# A nanobody against the FAD assembly factor SdhE

Target, SdhE from Alphaproteobacteria: MKTIHKKLLYQSCYIGSKENDLIFGGFAKRYLQVLTQKELELYQDLLSHSDGDLYRWVTRAQPFPHKYQGRLSQLLIEYSLEIGVS

Starting nanobody: QVQLVESGGGLVQAGGSLRLSCAASGRTSSINGTGWFRQAPGKERDIVAAIGSRDTPPYYADSVKGRFTISRDNAKNTVYLQMNSLKPEDTAVYYCNALPRNAITGYKYESWGQGTQVTVSS

Predicted structure:
Amino acid sequence: MKTIHKKLLYQSCYIGSKENDLIFGGFAKRYLQVLTQKELELYQDLLSHSDGDLYRWVTRAQPFPHKYQGRLSQLLIEYSLEIGVS
Amino acid sequence: QVQLVESGGGLVQAGGSLRLSCAASGRTSSINGTGWFRQAPGKERDIVAAIGSRDTPPYYADSVKGRFTISRDNAKNTVYLQMNSLKPEDTAVYYCNALPRNAITGYKYESWGQGTQVTVSS
């Protein structure tokens, strides 16, 4: 596992809420190694946002900002639905 | 804002032990995760171990499993890295990182300590 993947997994598992840690931690474990470099950079930038914003986007209470829309955000939404969060 | 101060580094012979401390001050209730990273000359800063505020098990890099133990003392706002059976390959500057707990909107930022040197002689 590359150093960037390990750092992102660490950040994903400690987002700050039980729900976000499950969603993002689980997502990172499954998908980080299959994301493109551009998608990894978007993911890293995405994780800088607050817990509230991340939760609202991934549960579709609000759309993801346009810069994140694409395969990354679609995979996040699909994972959230799969594990039964909203 | 959170300030992190590492301590406990030094020179030690191979097979020896050191305990690193990461003391947090400021808004310490805003910390959700703490990690130890290390950087040897010419290498990337790489994660060694991490511990959260929840009941999840700590994380360890494969190269340190069974030798290093991360722990937390909430009363002292301090995270420890107990390093046993040290090897020359463990020589690095060790950095503490804190991940912020929560913000309702906007951005959250990680915090880094200044680093503490660990040198393991053969």

Both chains are numbered sequentially, not by an antibody scheme. The site spans a target helix bearing Thr3, Lys6, Lys7, Tyr10 and Gln11, the Tyr14–Gly16 loop, and a second patch from Leu47 to Leu54. The starting nanobody lays framework residues along the helix, surrounds target Tyr10 with Phe37, Ile47, Ala50, Asn97 and Leu99, and reaches the second patch with CDR3.

All structures here are predictions, and every verdict on binding is computed from them rather than measured. Each step makes swaps in the nanobody and is compared with the running best.

## CDR1 and CDR3 beside target Tyr14

Step 1, p.Gly33Ala + p.Ser53Arg + p.Arg101Ala, is predicted to be beneficial and becomes the running best. Gly33 only grazed target Tyr10 and Tyr14, whereas the methyl of Ala33 rests against Tyr14. Position 53 has no stable contact either way, and 101 stays peripheral. The new packing may outweigh the backbone hydrogen bonds lost by nanobody Ile104 and Gly106, though no swap is isolated.

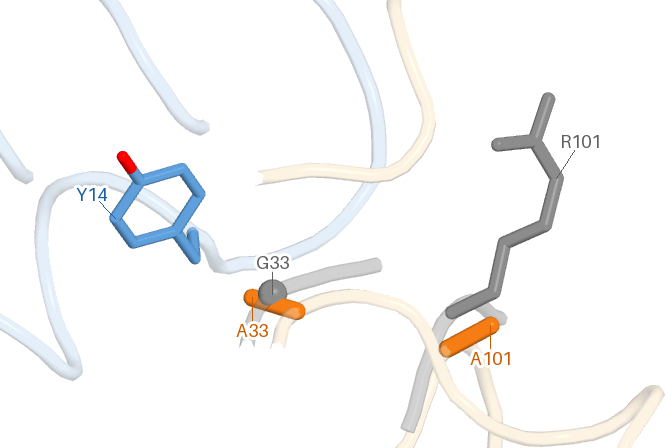
p.Gly33Ala and p.Arg101Ala with target Tyr14; old side chains are gray, new ones orange and target residues blue. Only one of the repeated predictions is pictured each time, with dashes for its possible hydrogen bonds; only those that persist from model to model count as bonds in the text.

Step 2, p.Thr34Leu + p.Pro100Val + p.Asn102Thr, is also predicted to be beneficial and is carried forward. Leu34 brushes target Tyr10 as threonine did, while 100 and 102 lose their faint contacts. Any gain seems indirect: nanobody Lys108 adds packing on target Ile15 and a hydrogen bond to the His49 backbone, and Asn32 shifts its bond from the Tyr14 backbone to that of Ile15.

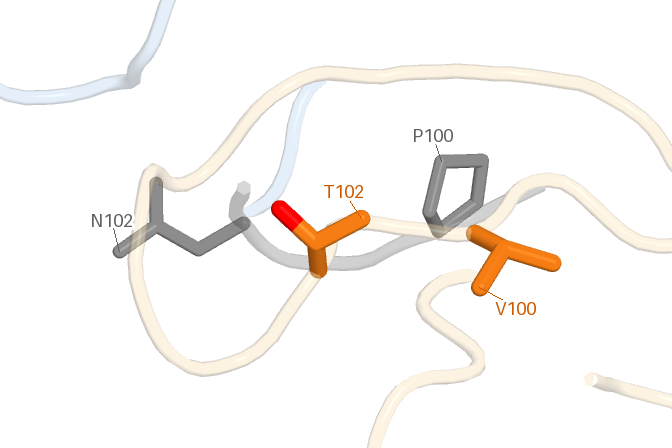
p.Asn102Thr and p.Pro100Val, with the old binder laid onto the new pose and no target residue close enough to draw.

For step 3, p.Leu34Arg + p.Ala98Arg + p.Lys108Gly, the prediction is strongly deleterious, and no reliable complex emerges. Glycine cannot reproduce the salt bridge from Lys108 to target Asp51, but two new arginines at positions that hardly met the target could also disturb the nanobody itself.

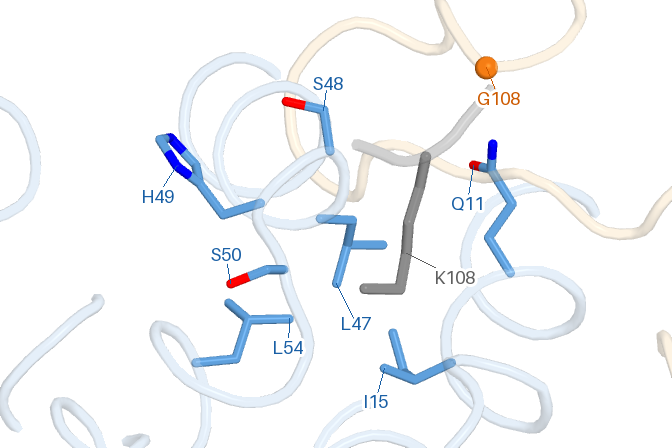
p.Lys108Gly laid onto the earlier pose, with target residues including Ile15, Ser48 and His49.

Step 4, p.Ala33Leu + p.Thr105Pro + p.Tyr107Ala, is predicted to be severely deleterious, again without a trustworthy placement. Leucine may crowd target Tyr14, proline restricts the loop near target Ser50, and alanine removes the ring that lay on target Ser48. Any of these could contribute.

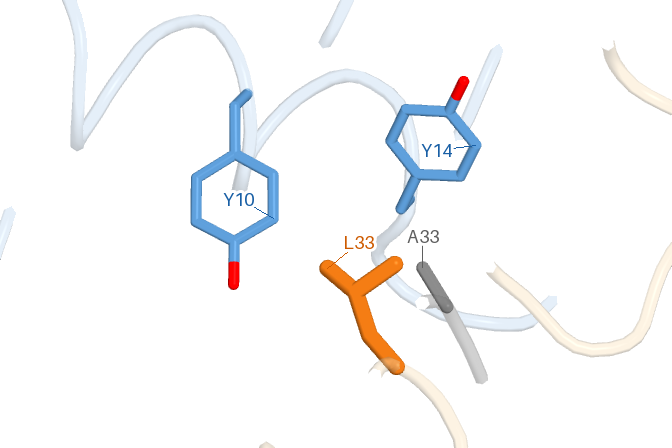
p.Ala33Leu with target Tyr10 and Tyr14.

Step 5, p.Ala33Met + p.Ile51Leu + p.Gly106Asn, is predicted to be highly deleterious and leaves the docking uncertain. Position 33 again grows beside target Tyr14, which Ile51 only skimmed, and Gly106 acquires a side chain next to target Ser48–Ser50. Crowding is plausible but cannot be located.

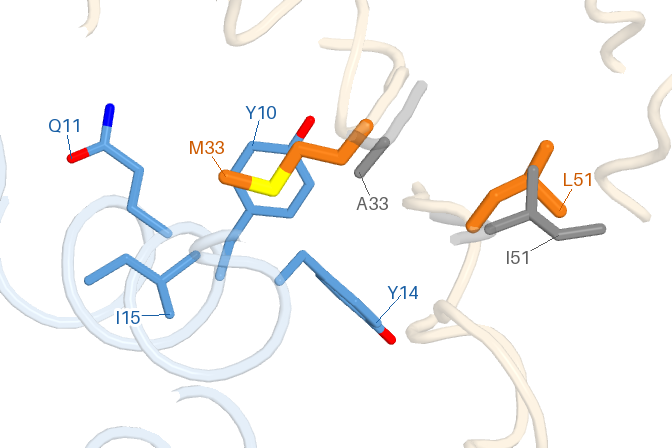
p.Ala33Met and p.Ile51Leu with target Tyr10, Gln11, Tyr14 and Ile15.

## Around target Tyr10 and Ser50

On its own, p.Leu99Phe in step 6 is predicted to be strongly deleterious. Leucine packed against target Tyr10 and Gln11; the ring lies on Gln11 and Tyr14 instead. Nanobody Gly35 loses its backbone hydrogen bond to Tyr10, and Glu44 leaves target Thr3. Being hydrophobic is apparently not enough here, since shape matters too.

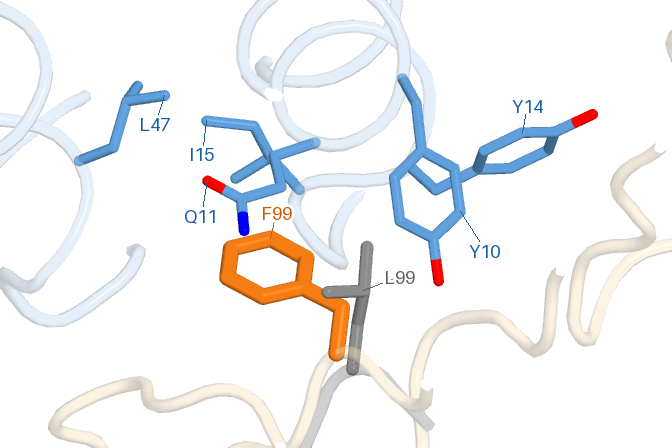
p.Leu99Phe with target Tyr10, Gln11, Tyr14, Ile15 and Leu47.

Step 7 makes p.Gly106Gln, with a heavily deleterious predicted effect. Glutamine packs against target Ser50, which glycine only skirted, so the contacts do not explain the drop. The loop may need backbone angles that glycine adopts most easily.

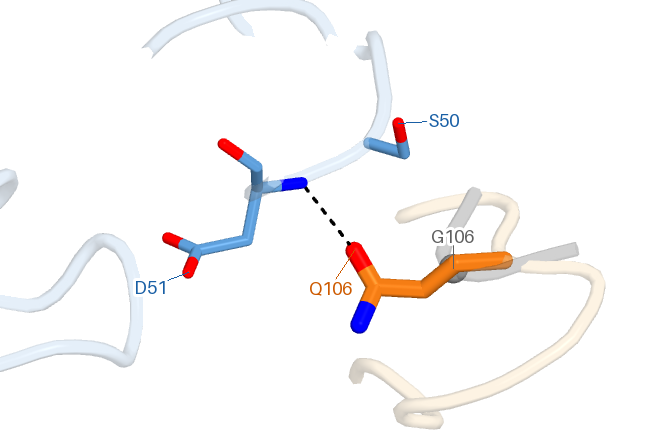
p.Gly106Gln with target Ser50 and Asp51.

Step 8, p.Leu34Trp + p.Leu99Val + p.Glu110Thr, is predicted to be deleterious. Trp34 still scarcely reaches target Tyr10, and the shorter Val99 keeps Tyr10 but lets go of Gln11. Thr110 picks up Gln11, yet replaces the salt bridge to target Lys7 with a hydrogen bond. Framework contacts shift too, so the cost may be shared.

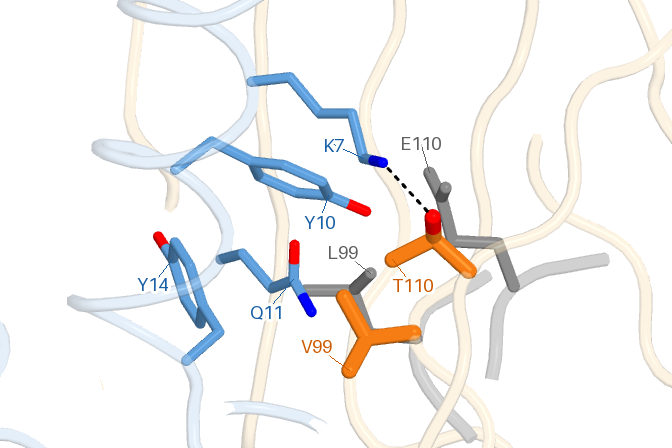
p.Leu99Val and p.Glu110Thr with target Lys7, Tyr10, Gln11 and Tyr14.

In step 9, p.Gly35Asp + p.Pro57Gln + p.Gly106Asn is predicted to be severely deleterious, with no dependable binding mode. Aspartate puts a charge where the Gly35 backbone bonded to target Tyr10, and another side chain arrives at 106. Pro57 had only slight contact with target Tyr14, so the two glycines are the likelier suspects.

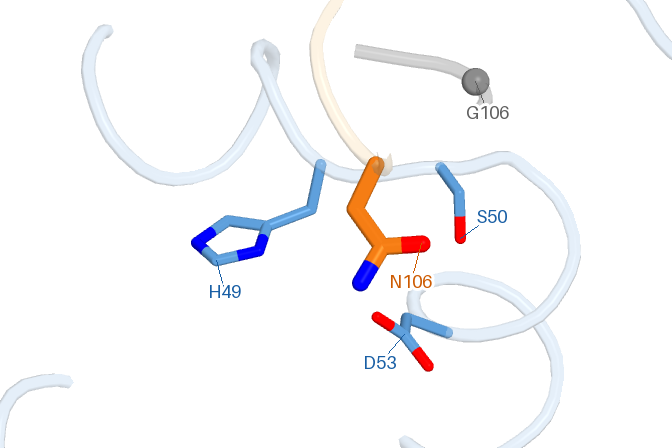
p.Gly106Asn laid onto the earlier pose, with target His49, Ser50 and Asp53.

Step 10, p.Asn97Tyr, is predicted to be strongly deleterious. Asparagine both packed on target Tyr10 and hydrogen-bonded to it. Tyrosine keeps the packing but bonds to target Gln11 instead, while nanobody Phe37 and Leu99 lose their hold on Tyr10. The larger ring seems to pry the surrounding pocket apart.

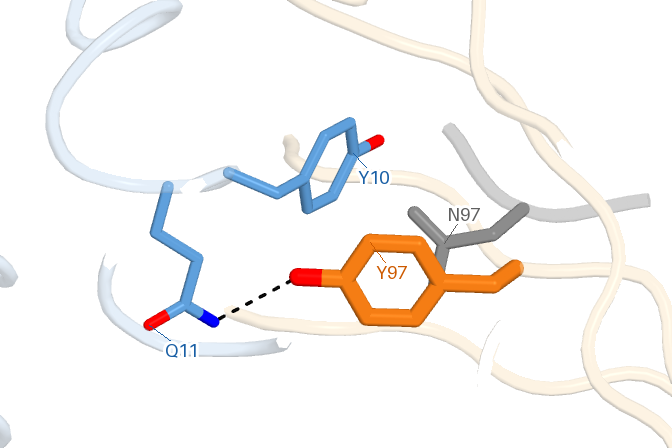
p.Asn97Tyr with target Tyr10 and Gln11.

A sharply deleterious prediction follows p.Ile51Val + p.Leu99Lys + p.Glu110Asp in step 11, and the nanobody cannot be placed with confidence. Lysine brings a charge into the packing against target Tyr10, and aspartate shortens the reach toward target Lys7. Either seems more consequential than trimming the marginal Ile51.

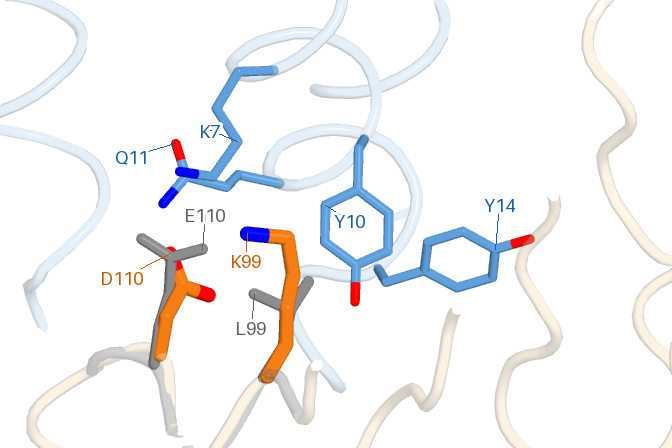
p.Leu99Lys and p.Glu110Asp laid onto the earlier pose, with target Lys7, Tyr10, Gln11 and Tyr14.

## The Asp51 patch and the Tyr10 pocket

Step 12, p.Lys108Ser, is predicted to be highly deleterious. Serine retains the backbone pairing and packing with target Ser48, but loses the Asp51 salt bridge, the bond to the His49 backbone and the packing on Ile15. A new backbone bond from nanobody Gly106 to target Ser50 does not compensate. Lysine's length and charge probably both count.

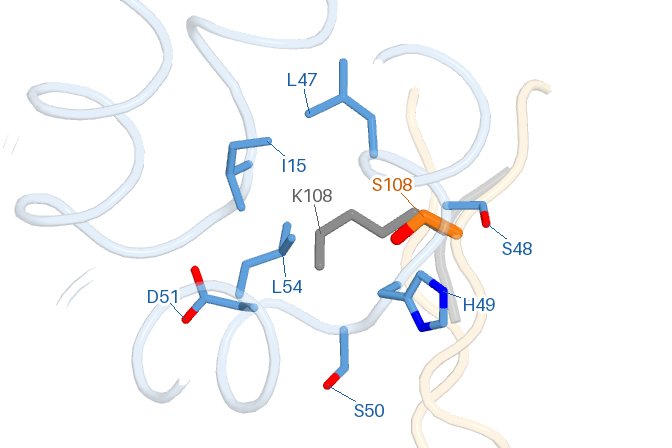
p.Lys108Ser with target residues including Ile15, Ser48, His49 and Asp51.

Step 13 combines p.Leu34Glu + p.Leu99Phe + p.Tyr107Phe and is predicted to be strongly deleterious. Glu34 remains marginal, and Phe107 preserves the packing on target Ser48. Phe99 again trades target Tyr10 for Tyr14, and the Gly35 bond disappears. As in step 6, that swap could suffice.

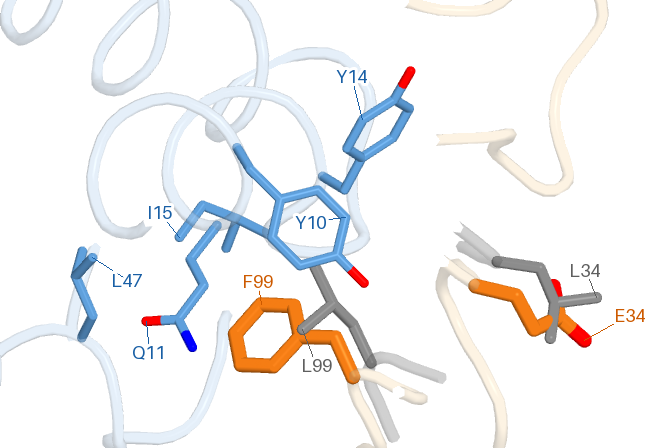
p.Leu99Phe and p.Leu34Glu with target Tyr10, Gln11, Tyr14, Ile15 and Leu47.

With p.Ala33Tyr, step 14 is predicted to be heavily deleterious. Alanine packed only on target Tyr14; tyrosine adds Tyr10 and Gln11, including a hydrogen bond to Gln11. However, nanobody Gly35 and Asn97 both lose their bonds to Tyr10. The ring seems to win contacts by displacing better ones, consistent with the larger residues at 33 in steps 4 and 5.

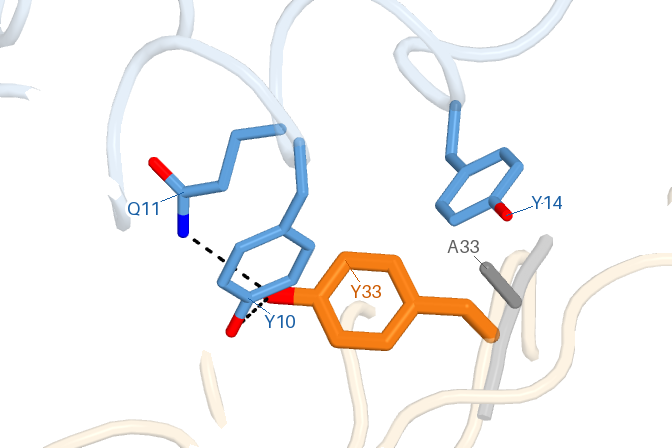
p.Ala33Tyr with target Tyr10, Gln11 and Tyr14.

Step 15, p.Leu99Phe + p.Tyr107His + p.Lys108His, is predicted to be deleterious, though less so than Phe99 alone. Here Phe99 reaches target Tyr10, Gln11 and Tyr14, but the Gly35 bond still goes, and His107 loosens from target Ser48. His108 gives up the Asp51 salt bridge while bonding to the target backbone at Ile15, Leu47 and His49, which may soften the loss.

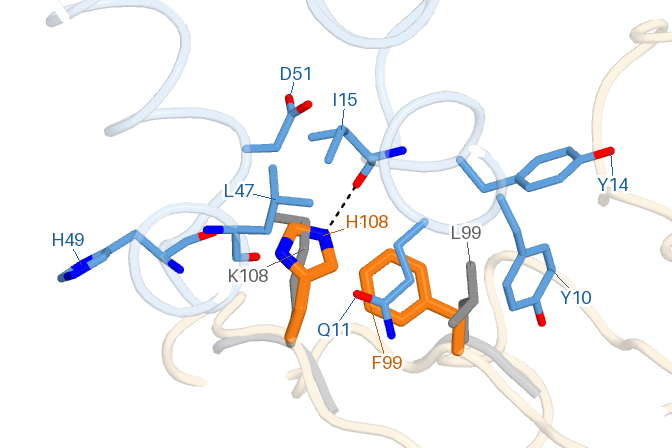
p.Lys108His and p.Leu99Phe with target residues including Tyr10, Ile15, Leu47, His49 and Asp51.

## The CDR3 tip and CDR2

Step 16, p.Thr102Asn, is predicted to be beneficial and becomes the running best. Neither residue holds a stable target contact, so the interface offers no explanation; asparagine may simply suit the turn. Since this restores the starting residue, the gain in step 2 probably came from Leu34, Val100 or both.

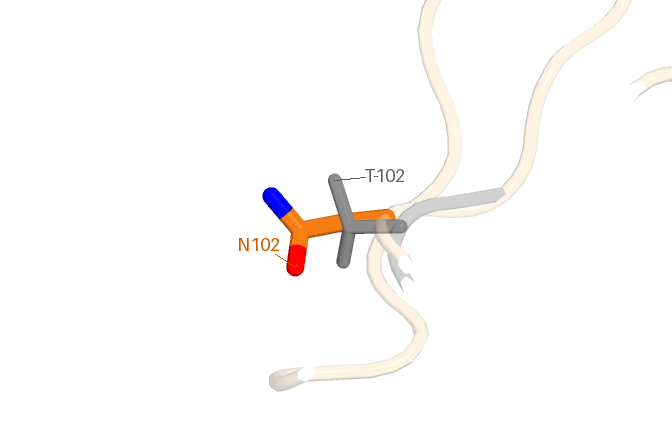
p.Thr102Asn, with no target residue close enough to draw.

Step 17, p.Ile51Phe + p.Gly106Arg + p.Tyr107Ile, is predicted to be severely deleterious. Phe51 loses touch with target Tyr14. Arg106 packs on target Ser50, but Ile107 leaves Ser48, and nanobody Lys108 loses both its packing and its backbone pairing there. This part of CDR3 appears to peel away.

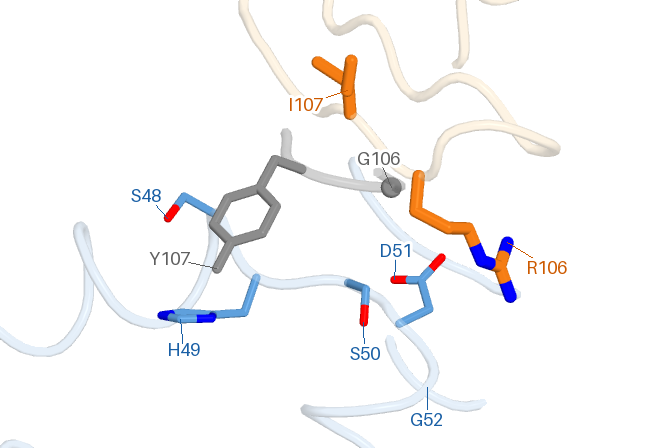
p.Gly106Arg and p.Tyr107Ile with target Ser48, His49, Ser50, Asp51 and Gly52.

For step 18, p.Thr56Ser, the prediction is neutral, and the running best stands. Threonine had no stable contact and serine merely grazes target Tyr14, so the methyl seems to matter little.

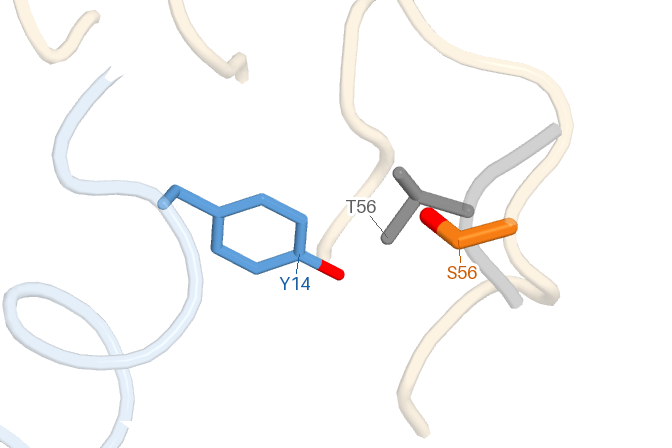
p.Thr56Ser with target Tyr14.

## The whole interface

The best design comes from step 16 and carries p.Gly33Ala + p.Thr34Leu + p.Ser53Arg + p.Pro100Val + p.Arg101Ala. Its modelled interface is confident, and it is predicted to be a large improvement on the start.

Final nanobody: QVQLVESGGGLVQAGGSLRLSCAASGRTSSINALGWFRQAPGKERDIVAAIGRRDTPPYYADSVKGRFTISRDNAKNTVYLQMNSLKPEDTAVYYCNALVANAITGYKYESWGQGTQVTVSS

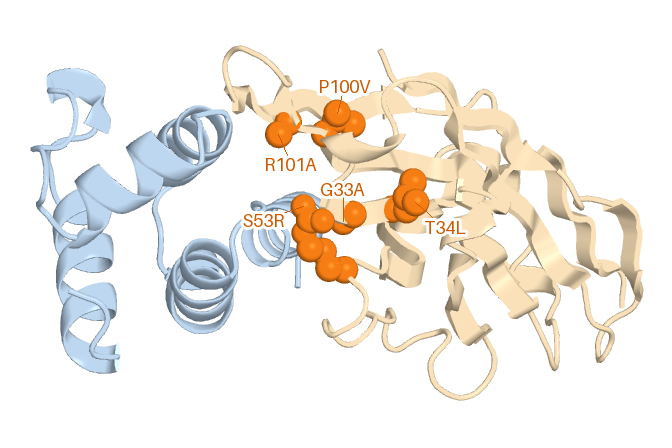
The final complex, with the target pale blue, the binder pale orange and side chains that differ from the start as orange spheres.

The predictions favor a close-fitting pocket around target Tyr10, built from nanobody Phe37, Ile47 and Ala50, a small hydrogen-bonding Asn97 and a medium aliphatic Leu99. Beside target Tyr14, they favor a side chain as small as Ala33. Acidic Asp46 and Glu110 answer target Lys6 and Lys7, although neither is tested alone.

At the second patch, they favor a long, positive Lys108 reaching target Asp51, glycine at 106 and, less certainly, an aromatic ring at 107 over target Ser48. Off the interface, Asn102 is preferred to threonine. They disfavor aromatic bulk at 33, 97 or 99, a side chain at 106 and a short residue at 108, even when such swaps bring new contacts.